The target is a PBP family phospholipid-binding protein from Lactobacillaceae: MKINVSLDDNNFLPDKYAKFAPAENRLNDTPVTNFPITVDEVPDGTQSLAVVFVDYDSVPVAGFVWIHWLAANLPVADIPEDLVHSDVSYTHGTNSKYAQYRQDNPALTQNYVGPTPPDKTHDYTLKVLAVDTQLDLDDGYFLNDFRRAVKGHVLASASVELPARSN

The starting binder is a nanobody (VHH): EVQLVESGGGVVQPGRSLRLSCAASGFTLLRYLMHWVRQAPGKGLEWIGNIWGRSLIAYNPSLKSLVTISRDDSTNTLYLQMNSLRAEDTAIYYCARQSNLSPYFDYWGKGTLVTVSS

Structure prediction before any mutation:
Amino acid sequence: MKINVSLDDNNFLPDKYAKFAPAENRLNDTPVTNFPITVDEVPDGTQSLAVVFVDYDSVPVAGFVWIHWLAANLPVADIPEDLVHSDVSYTHGTNSKYAQYRQDNPALTQNYVGPTPPDKTHDYTLKVLAVDTQLDLDDGYFLNDFRRAVKGHVLASASVELPARSN
Amino acid sequence: EVQLVESGGGVVQPGRSLRLSCAASGFTLLRYLMHWVRQAPGKGLEWIGNIWGRSLIAYNPSLKSLVTISRDDSTNTLYLQMNSLRAEDTAIYYCARQSNLSPYFDYWGKGTLVTVSS
């Protein structure tokens, strides 16, 4: 299984998806447009894809790993740009904006939230999982729910590091 | 020019259903966080819910079982379906656009009055 995300000429995640996104790609001044993901060499028997997008470099800054995007029950296909505005049906997971908003703002907490590293370039870890079933998850699921639901169902996974600029 | 025009209000009997419309011009509804709010006579504004993109919809927990928000992108129209209407649902109903850069509403409709009365 292979995944690819196009980086800009300086090998950063393009501004559209991150800290310097234009106004049309923001909500509450937060970047909310996900990048497209090319997915290749998916194993036979795959019934859905799942996405986990996190910042391990946030630990020295925030005190914990920051969850930027959880998505599950995606079609076995390339993942389009701006998924929430597409016709693709999937299950939305809860990101770390939950700490601020709790249940009050699913548009931010159950969506892609783009990298906004405050101090320096961070490497954001994208993982895509090939799953042998549709997972029994509802919108708003948390990472711990996903880990339990996916256990024993992962046929393959692929990961890439996506650097995002701070300045 | 950005405009939001609500319609579909009127007098309805308790227990009935009503569908409100919000026609938008000057922008694409799909690209903004859109809200329904209402104001009962002599009361403050009450948030009903919002919609982001095609699938992210949130509701006021006290109203969640009674309302459904939807959008028709081909007509650039936002809808509020209200079921099992009660006298306390009497209000002026507004649709509002949230700025992409702030948590505040930057455009409002004029509202449509719903009166629930036998």

Residues are numbered sequentially along each chain, not by an antibody scheme. All structures and binding effects here are computed, and none has been measured.

The site combines a target loop, Ala23 to Asp29, with a largely nonpolar patch around Leu27, Val84, His85 and Ala107. The binder's CDR3 follows the loop, its CDR2 covers the patch, and its CDR1 reaches the target's Leu27, Asp82 and His85.

Here's the takeaway for the first mutant, L33R with S102R: predicted binding deteriorates sharply. The binder's Leu33 rests against the target's Leu27 and Ala107, while Ser102 in CDR3 only grazes the loop. The mutant cannot be placed reliably on the target. Burying a charge among nonpolar side chains is a plausible cause, though either arginine could be responsible.

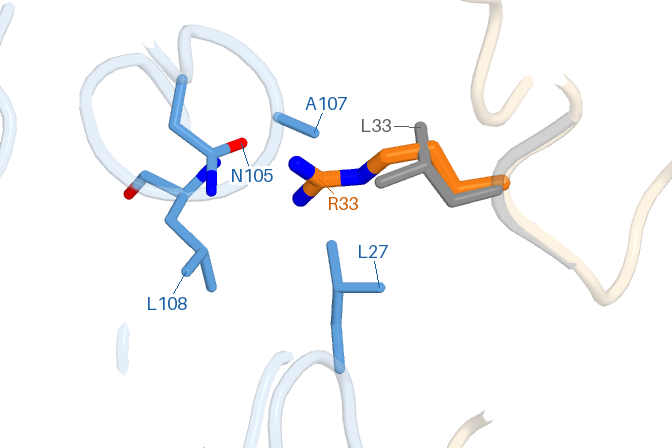
L33R is laid onto the earlier design's pose near target Leu27 and Ala107, with the old side chain gray, the new one orange and target residues blue. Each close-up shows one of several predicted models, with close polar atoms joined by dashes; some don't hold up in repeat predictions, and the text doesn't count them.

The G53T and L56Y mutant is predicted to bind the target far worse. In CDR2, Gly53 skims the target's Val84 and His85, and Leu56 nestles among its Val84, His92, Ala107, Gln110 and Asn111. No dependable binding mode emerges after the changes. Both add bulk, so crowding may be the problem.

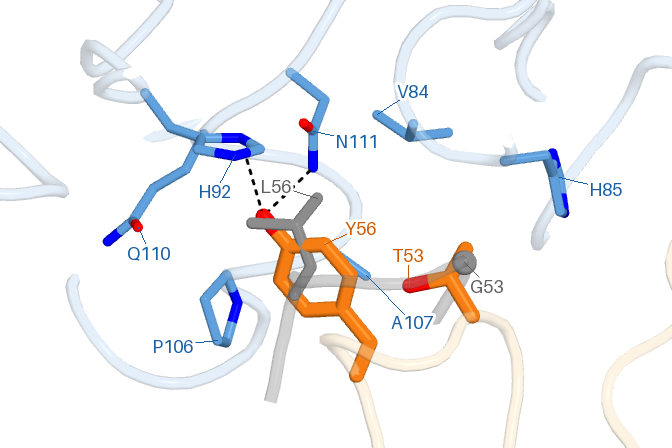
L56Y and G53T are shown with target Val84, His85, His92 and Ala107.

Mutant W52Y, modelled against the target, shows a gain in affinity. The old and new rings in CDR2 both touch the target's Leu27, Val32, Val84, His85 and Ala107, so the contacts do not explain the gain. Perhaps the smaller ring fits the patch more comfortably. Tyr52 enters the working design.

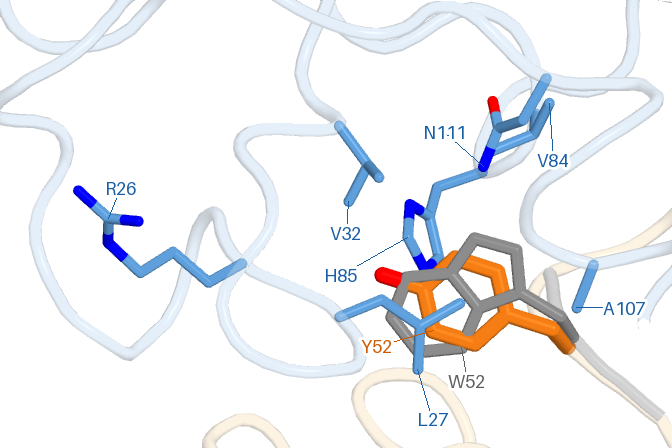
W52Y is shown among target Leu27, Val32, Val84, His85 and Ala107.

Basically, A58V with L101S pushes predicted binding steeply downward. Binder position 58 meets the target's Pro106 as either alanine or valine. In CDR3, Ser101 gives up leucine's packing against target Ala23 and only brushes Asn28 and Asp29. That lost nonpolar contact is a likely cost, although valine may contribute.

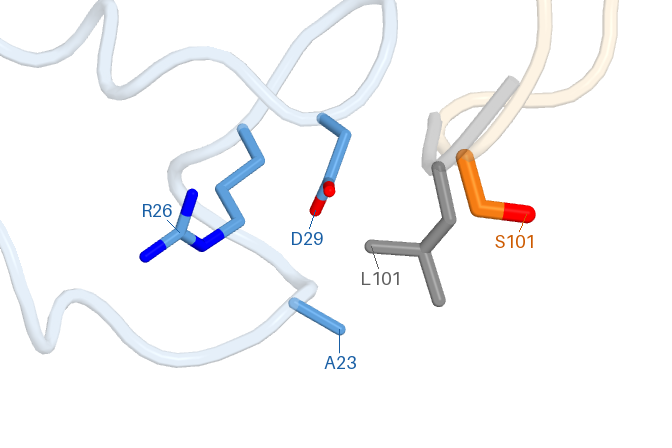
L101S is shown beside target Ala23, Arg26 and Asp29.

For R31Y with Q98L, the takeaway is that modelled binding deteriorates badly. The binder's Arg31 forms a salt bridge with target Asp82 and a hydrogen bond to His85, whereas tyrosine merely leans on His85. Binder position 98 trades a glancing contact with target Asn28 for one with Leu27. Packing also disappears between binder Tyr52 and target Val32, and between binder Pro103 and target Asn28. Losing the charge pair probably accounts for part of the drop.

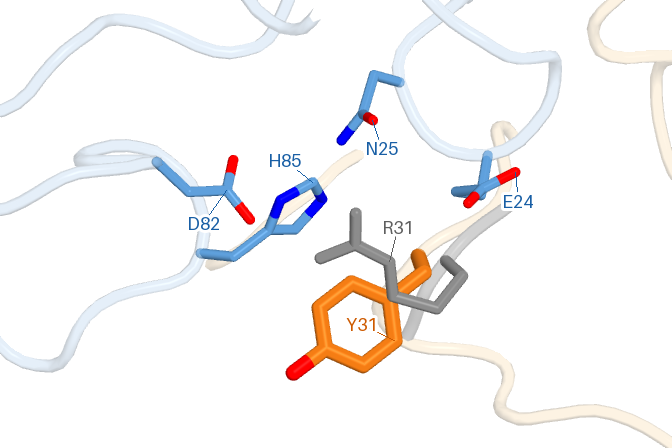
R31Y is shown with target Glu24, Asp82 and His85.

The L30Q and G53A mutant is expected to bind the target better. Binder residue 30 keeps its packing and backbone hydrogen bond with target His85, while the new methyl group of Ala53 settles against target Val84. The binder also gains hydrogen bonds from the Tyr52 backbone to target His85 and from Asn100 to the target's Ala23 backbone, and its Ser55 now presses against target His92.

These gains appear to outweigh some losses: binder Arg31 and Leu33 stop packing against target His85 and Ala107, respectively, and binder Arg54 loses a backbone hydrogen bond to target Val84. Neither change can be credited alone, and both join the working design.

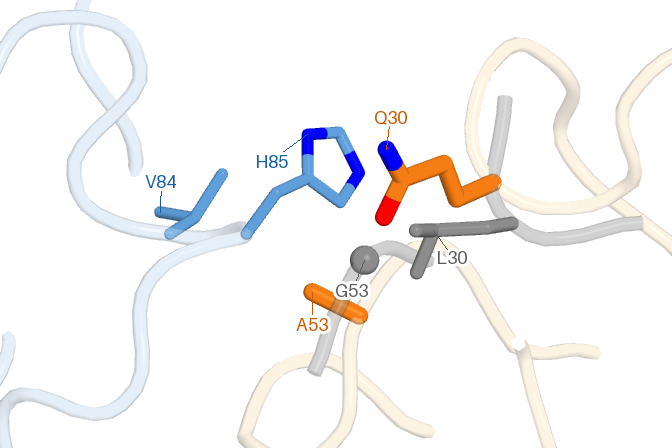
L30Q and G53A are shown beside target Val84 and His85.

Set against the target, mutant L56K with N100D shows a large loss in predicted affinity. The binder's Leu56 sits by target Val84 and Ala107. Its Asn100 is tied into the target loop, lying against Arg26 and hydrogen bonding to the backbones of Ala23, Asn28 and Asp29. The mutant has no trustworthy pose, but chemistry suggests two problems: lysine brings charge to a nonpolar contact, and aspartate's side chain cannot donate a hydrogen bond as asparagine's does.

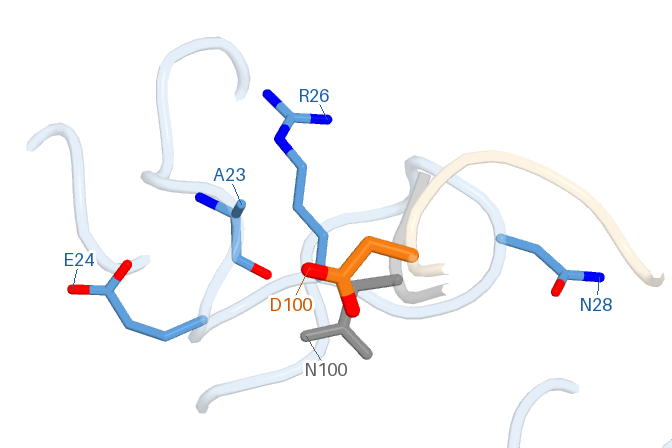
N100D is laid onto the earlier design's pose near target Ala23, Arg26 and Asn28.

In short, L29I with P103N pushes computed binding upward. Binder residue 29 has no stable contact with the target before or after, and residue 103 only grazes target Asn28 in either form. The new interaction lies elsewhere, a hydrogen bond from binder Arg31 to the target's Glu24 backbone. The changes may act indirectly, by adjusting how the binder's loops sit. Both are carried forward.

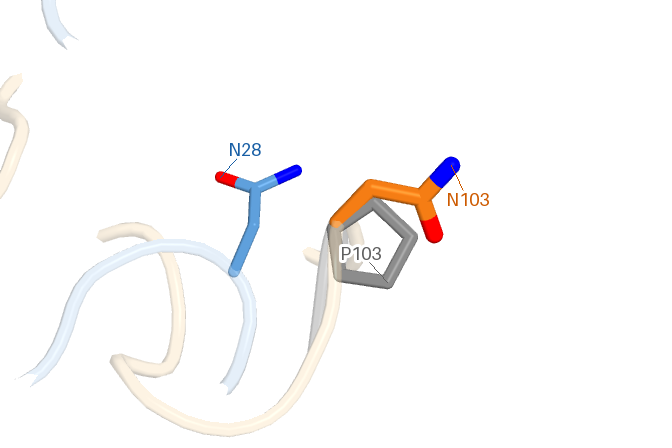
P103N is shown next to target Asn28.

Here's the takeaway for Y52W with L56I: predicted binding deteriorates. The restored tryptophan reaches target Val32 but leaves Val84, and isoleucine exchanges target Asn111 for Pro106. Binder Gln30 gains a hydrogen bond to the target's His85 backbone, but binder Arg31 loses its bonds to Glu24 and His85. The result agrees with the earlier preference for tyrosine, though isoleucine may share the blame.

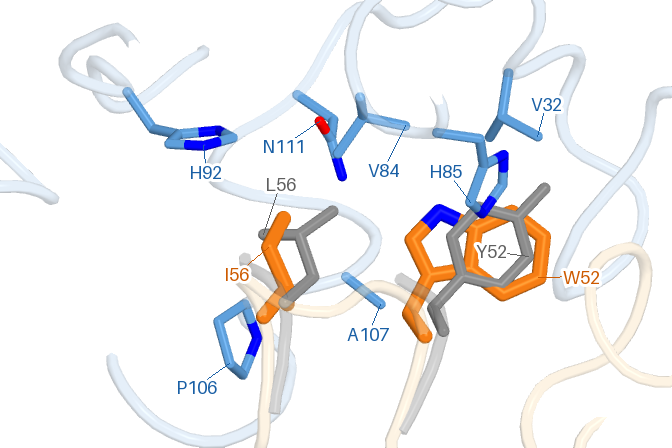
Y52W and L56I are shown with target Val32, Val84, His85, Pro106 and Asn111.

The R31L and L101F mutant is predicted to bind the target worse. Leucine at binder position 31 cannot make arginine's salt bridge to target Asp82 or its hydrogen bonds to Glu24 and His85, and it retains only a faint touch on Glu24. Phe101 still covers target Ala23, as Leu101 does. The missing polar contacts therefore seem the likelier cause.

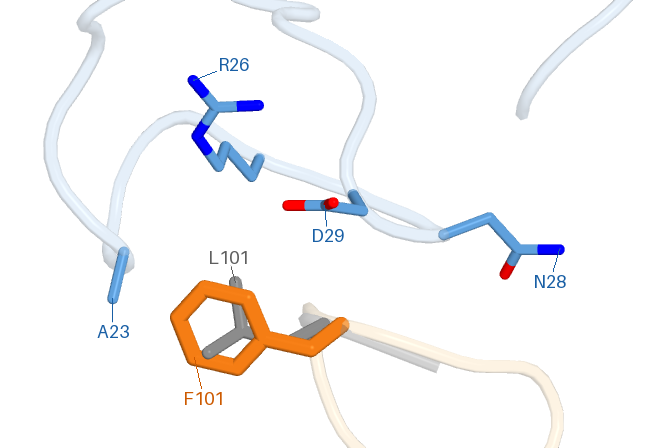
L101F is shown with target Ala23, Arg26, Asn28 and Asp29.

Mutant Q30L with A53G, modelled against the target, shows a large loss in affinity. Undoing this earlier pair removes the packing of binder residue 53 against target Val84, along with the bond from the Tyr52 backbone to target His85. Binder Leu33 and Arg54 recover their contacts with target Ala107 and Val84, apparently without making up the difference. The working design keeps Gln30 and Ala53.

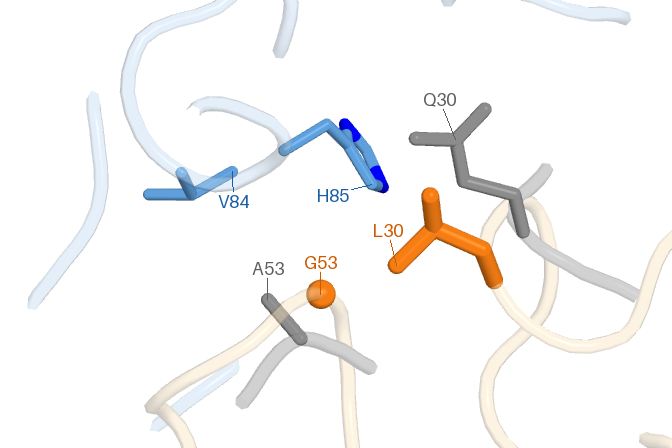
Q30L and A53G are shown beside target Val84 and His85.

Basically, L33F pushes predicted binding far downward. Phenylalanine in CDR1 keeps leucine's contact with target Leu27 and adds one with Ala107, so the contacts alone do not explain the loss. The rigid ring may be too large for this space. Touching more of the target does not guarantee a better fit.

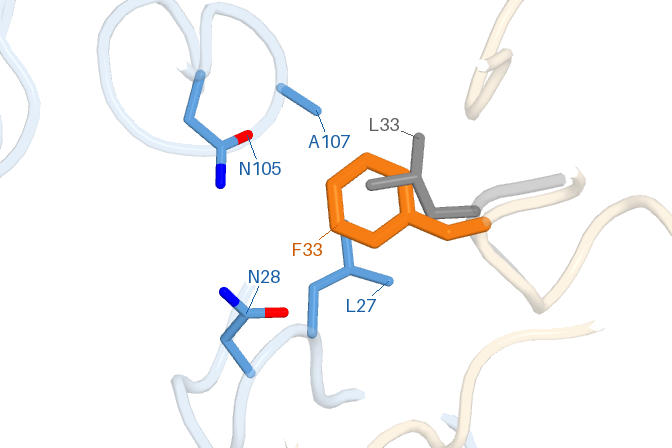
L33F is shown among target Leu27, Asn28, Asn105 and Ala107.

The takeaway for Y52S is that computed binding deteriorates severely. The binder's Tyr52 spans the target's Leu27, Val84, His85 and Ala107, and with serine there the complex has no convincing arrangement. Serine is presumably too small and polar to cover the patch. Tyrosine's advantage over tryptophan thus does not extend to giving up the ring.

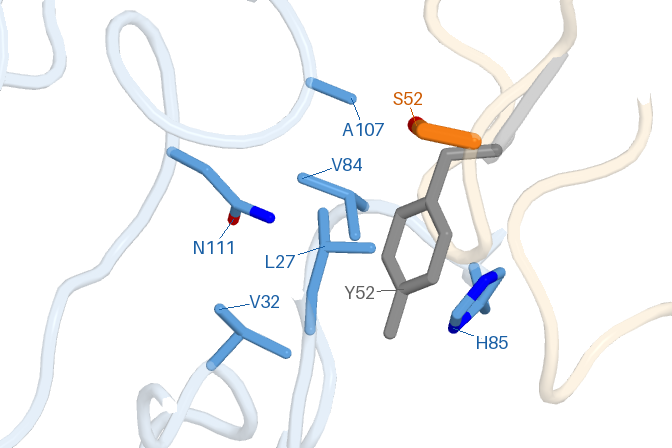
Y52S is laid onto the earlier design's pose near target Leu27, Val84, His85 and Ala107.

The A53L and S55T mutant is expected to bind the target much worse. Leu53 touches target His85 as well as Val84, but Thr55 loses serine's hydrogen bond and packing with target His92. Binder Arg31 and Leu56 gain packing against target His85 and Pro106, respectively. Meanwhile, binder Leu33 leaves target Leu27, and the hydrogen bonds from Arg31 to target Glu24 and from Tyr52 to target His85 vanish. The added bulk may shift how CDR1 and CDR2 are seated.

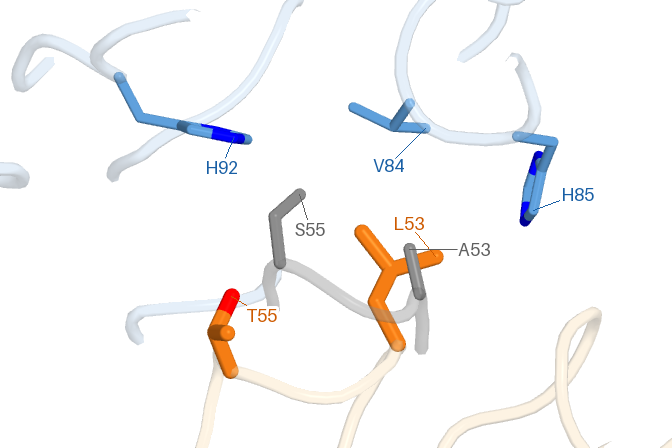
A53L and S55T are shown with target Val84, His85 and His92.

Mutant S102T, set against the target, shows essentially no change in predicted affinity. Serine and threonine at this CDR3 position both just skim the target's Asn28 and Asp29, so the extra methyl group seems to have little to engage or disturb. The working design keeps Ser102.

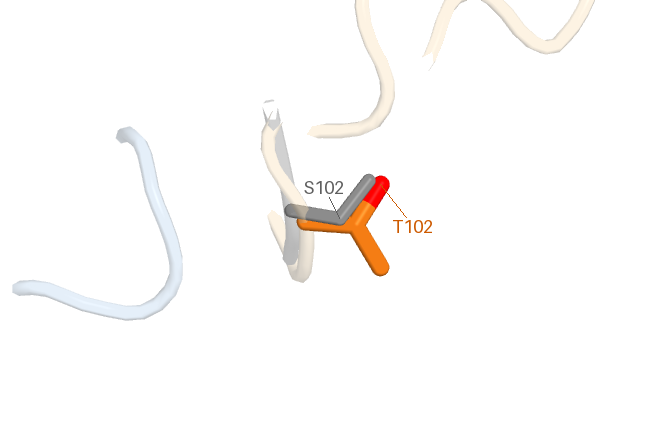
S102T is shown with no target residue close enough to be drawn.

The best design overall carries L29I, L30Q, W52Y, G53A and P103N. It has a confidently modelled interface and is predicted to bind far better than the starting nanobody.

Its sequence is: EVQLVESGGGVVQPGRSLRLSCAASGFTIQRYLMHWVRQAPGKGLEWIGNIYARSLIAYNPSLKSLVTISRDDSTNTLYLQMNSLRAEDTAIYYCARQSNLSNYFDYWGKGTLVTVSS

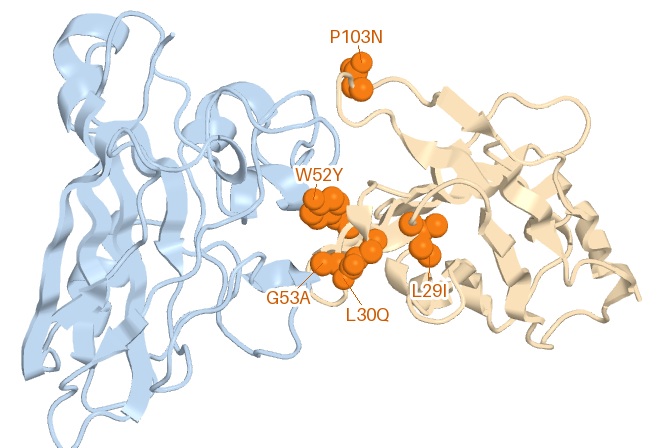
The whole final complex is shown with the target pale blue, the binder pale orange and the side chains that differ from the start as orange spheres.

The predictions favor a binder that covers the target's nonpolar patch with closely sized side chains. At binder position 52, tyrosine does better than tryptophan and far better than serine. Around it, the favored set is Ala53 against target Val84, Ser55 bonded to target His92, Leu56 by target Val84 and Ala107, and Leu33 against target Leu27.

Beyond the patch, they favor Arg31 for its charge pair with target Asp82, Asn100 for hydrogen bonds to the target loop's backbone, and a nonpolar residue at 101 over target Ala23. The binder's Gln30 with Ala53, and Ile29 with Asn103, help as pairs. Of all these preferences, only those at positions 33 and 52 rest on single changes, so the others are less certain.

The predictions argue against putting charge at binder positions 33 or 56, enlarging Leu33, going beyond alanine at 53, removing the ring at 52, or sacrificing the polar contacts of Arg31, Ser55 and Asn100.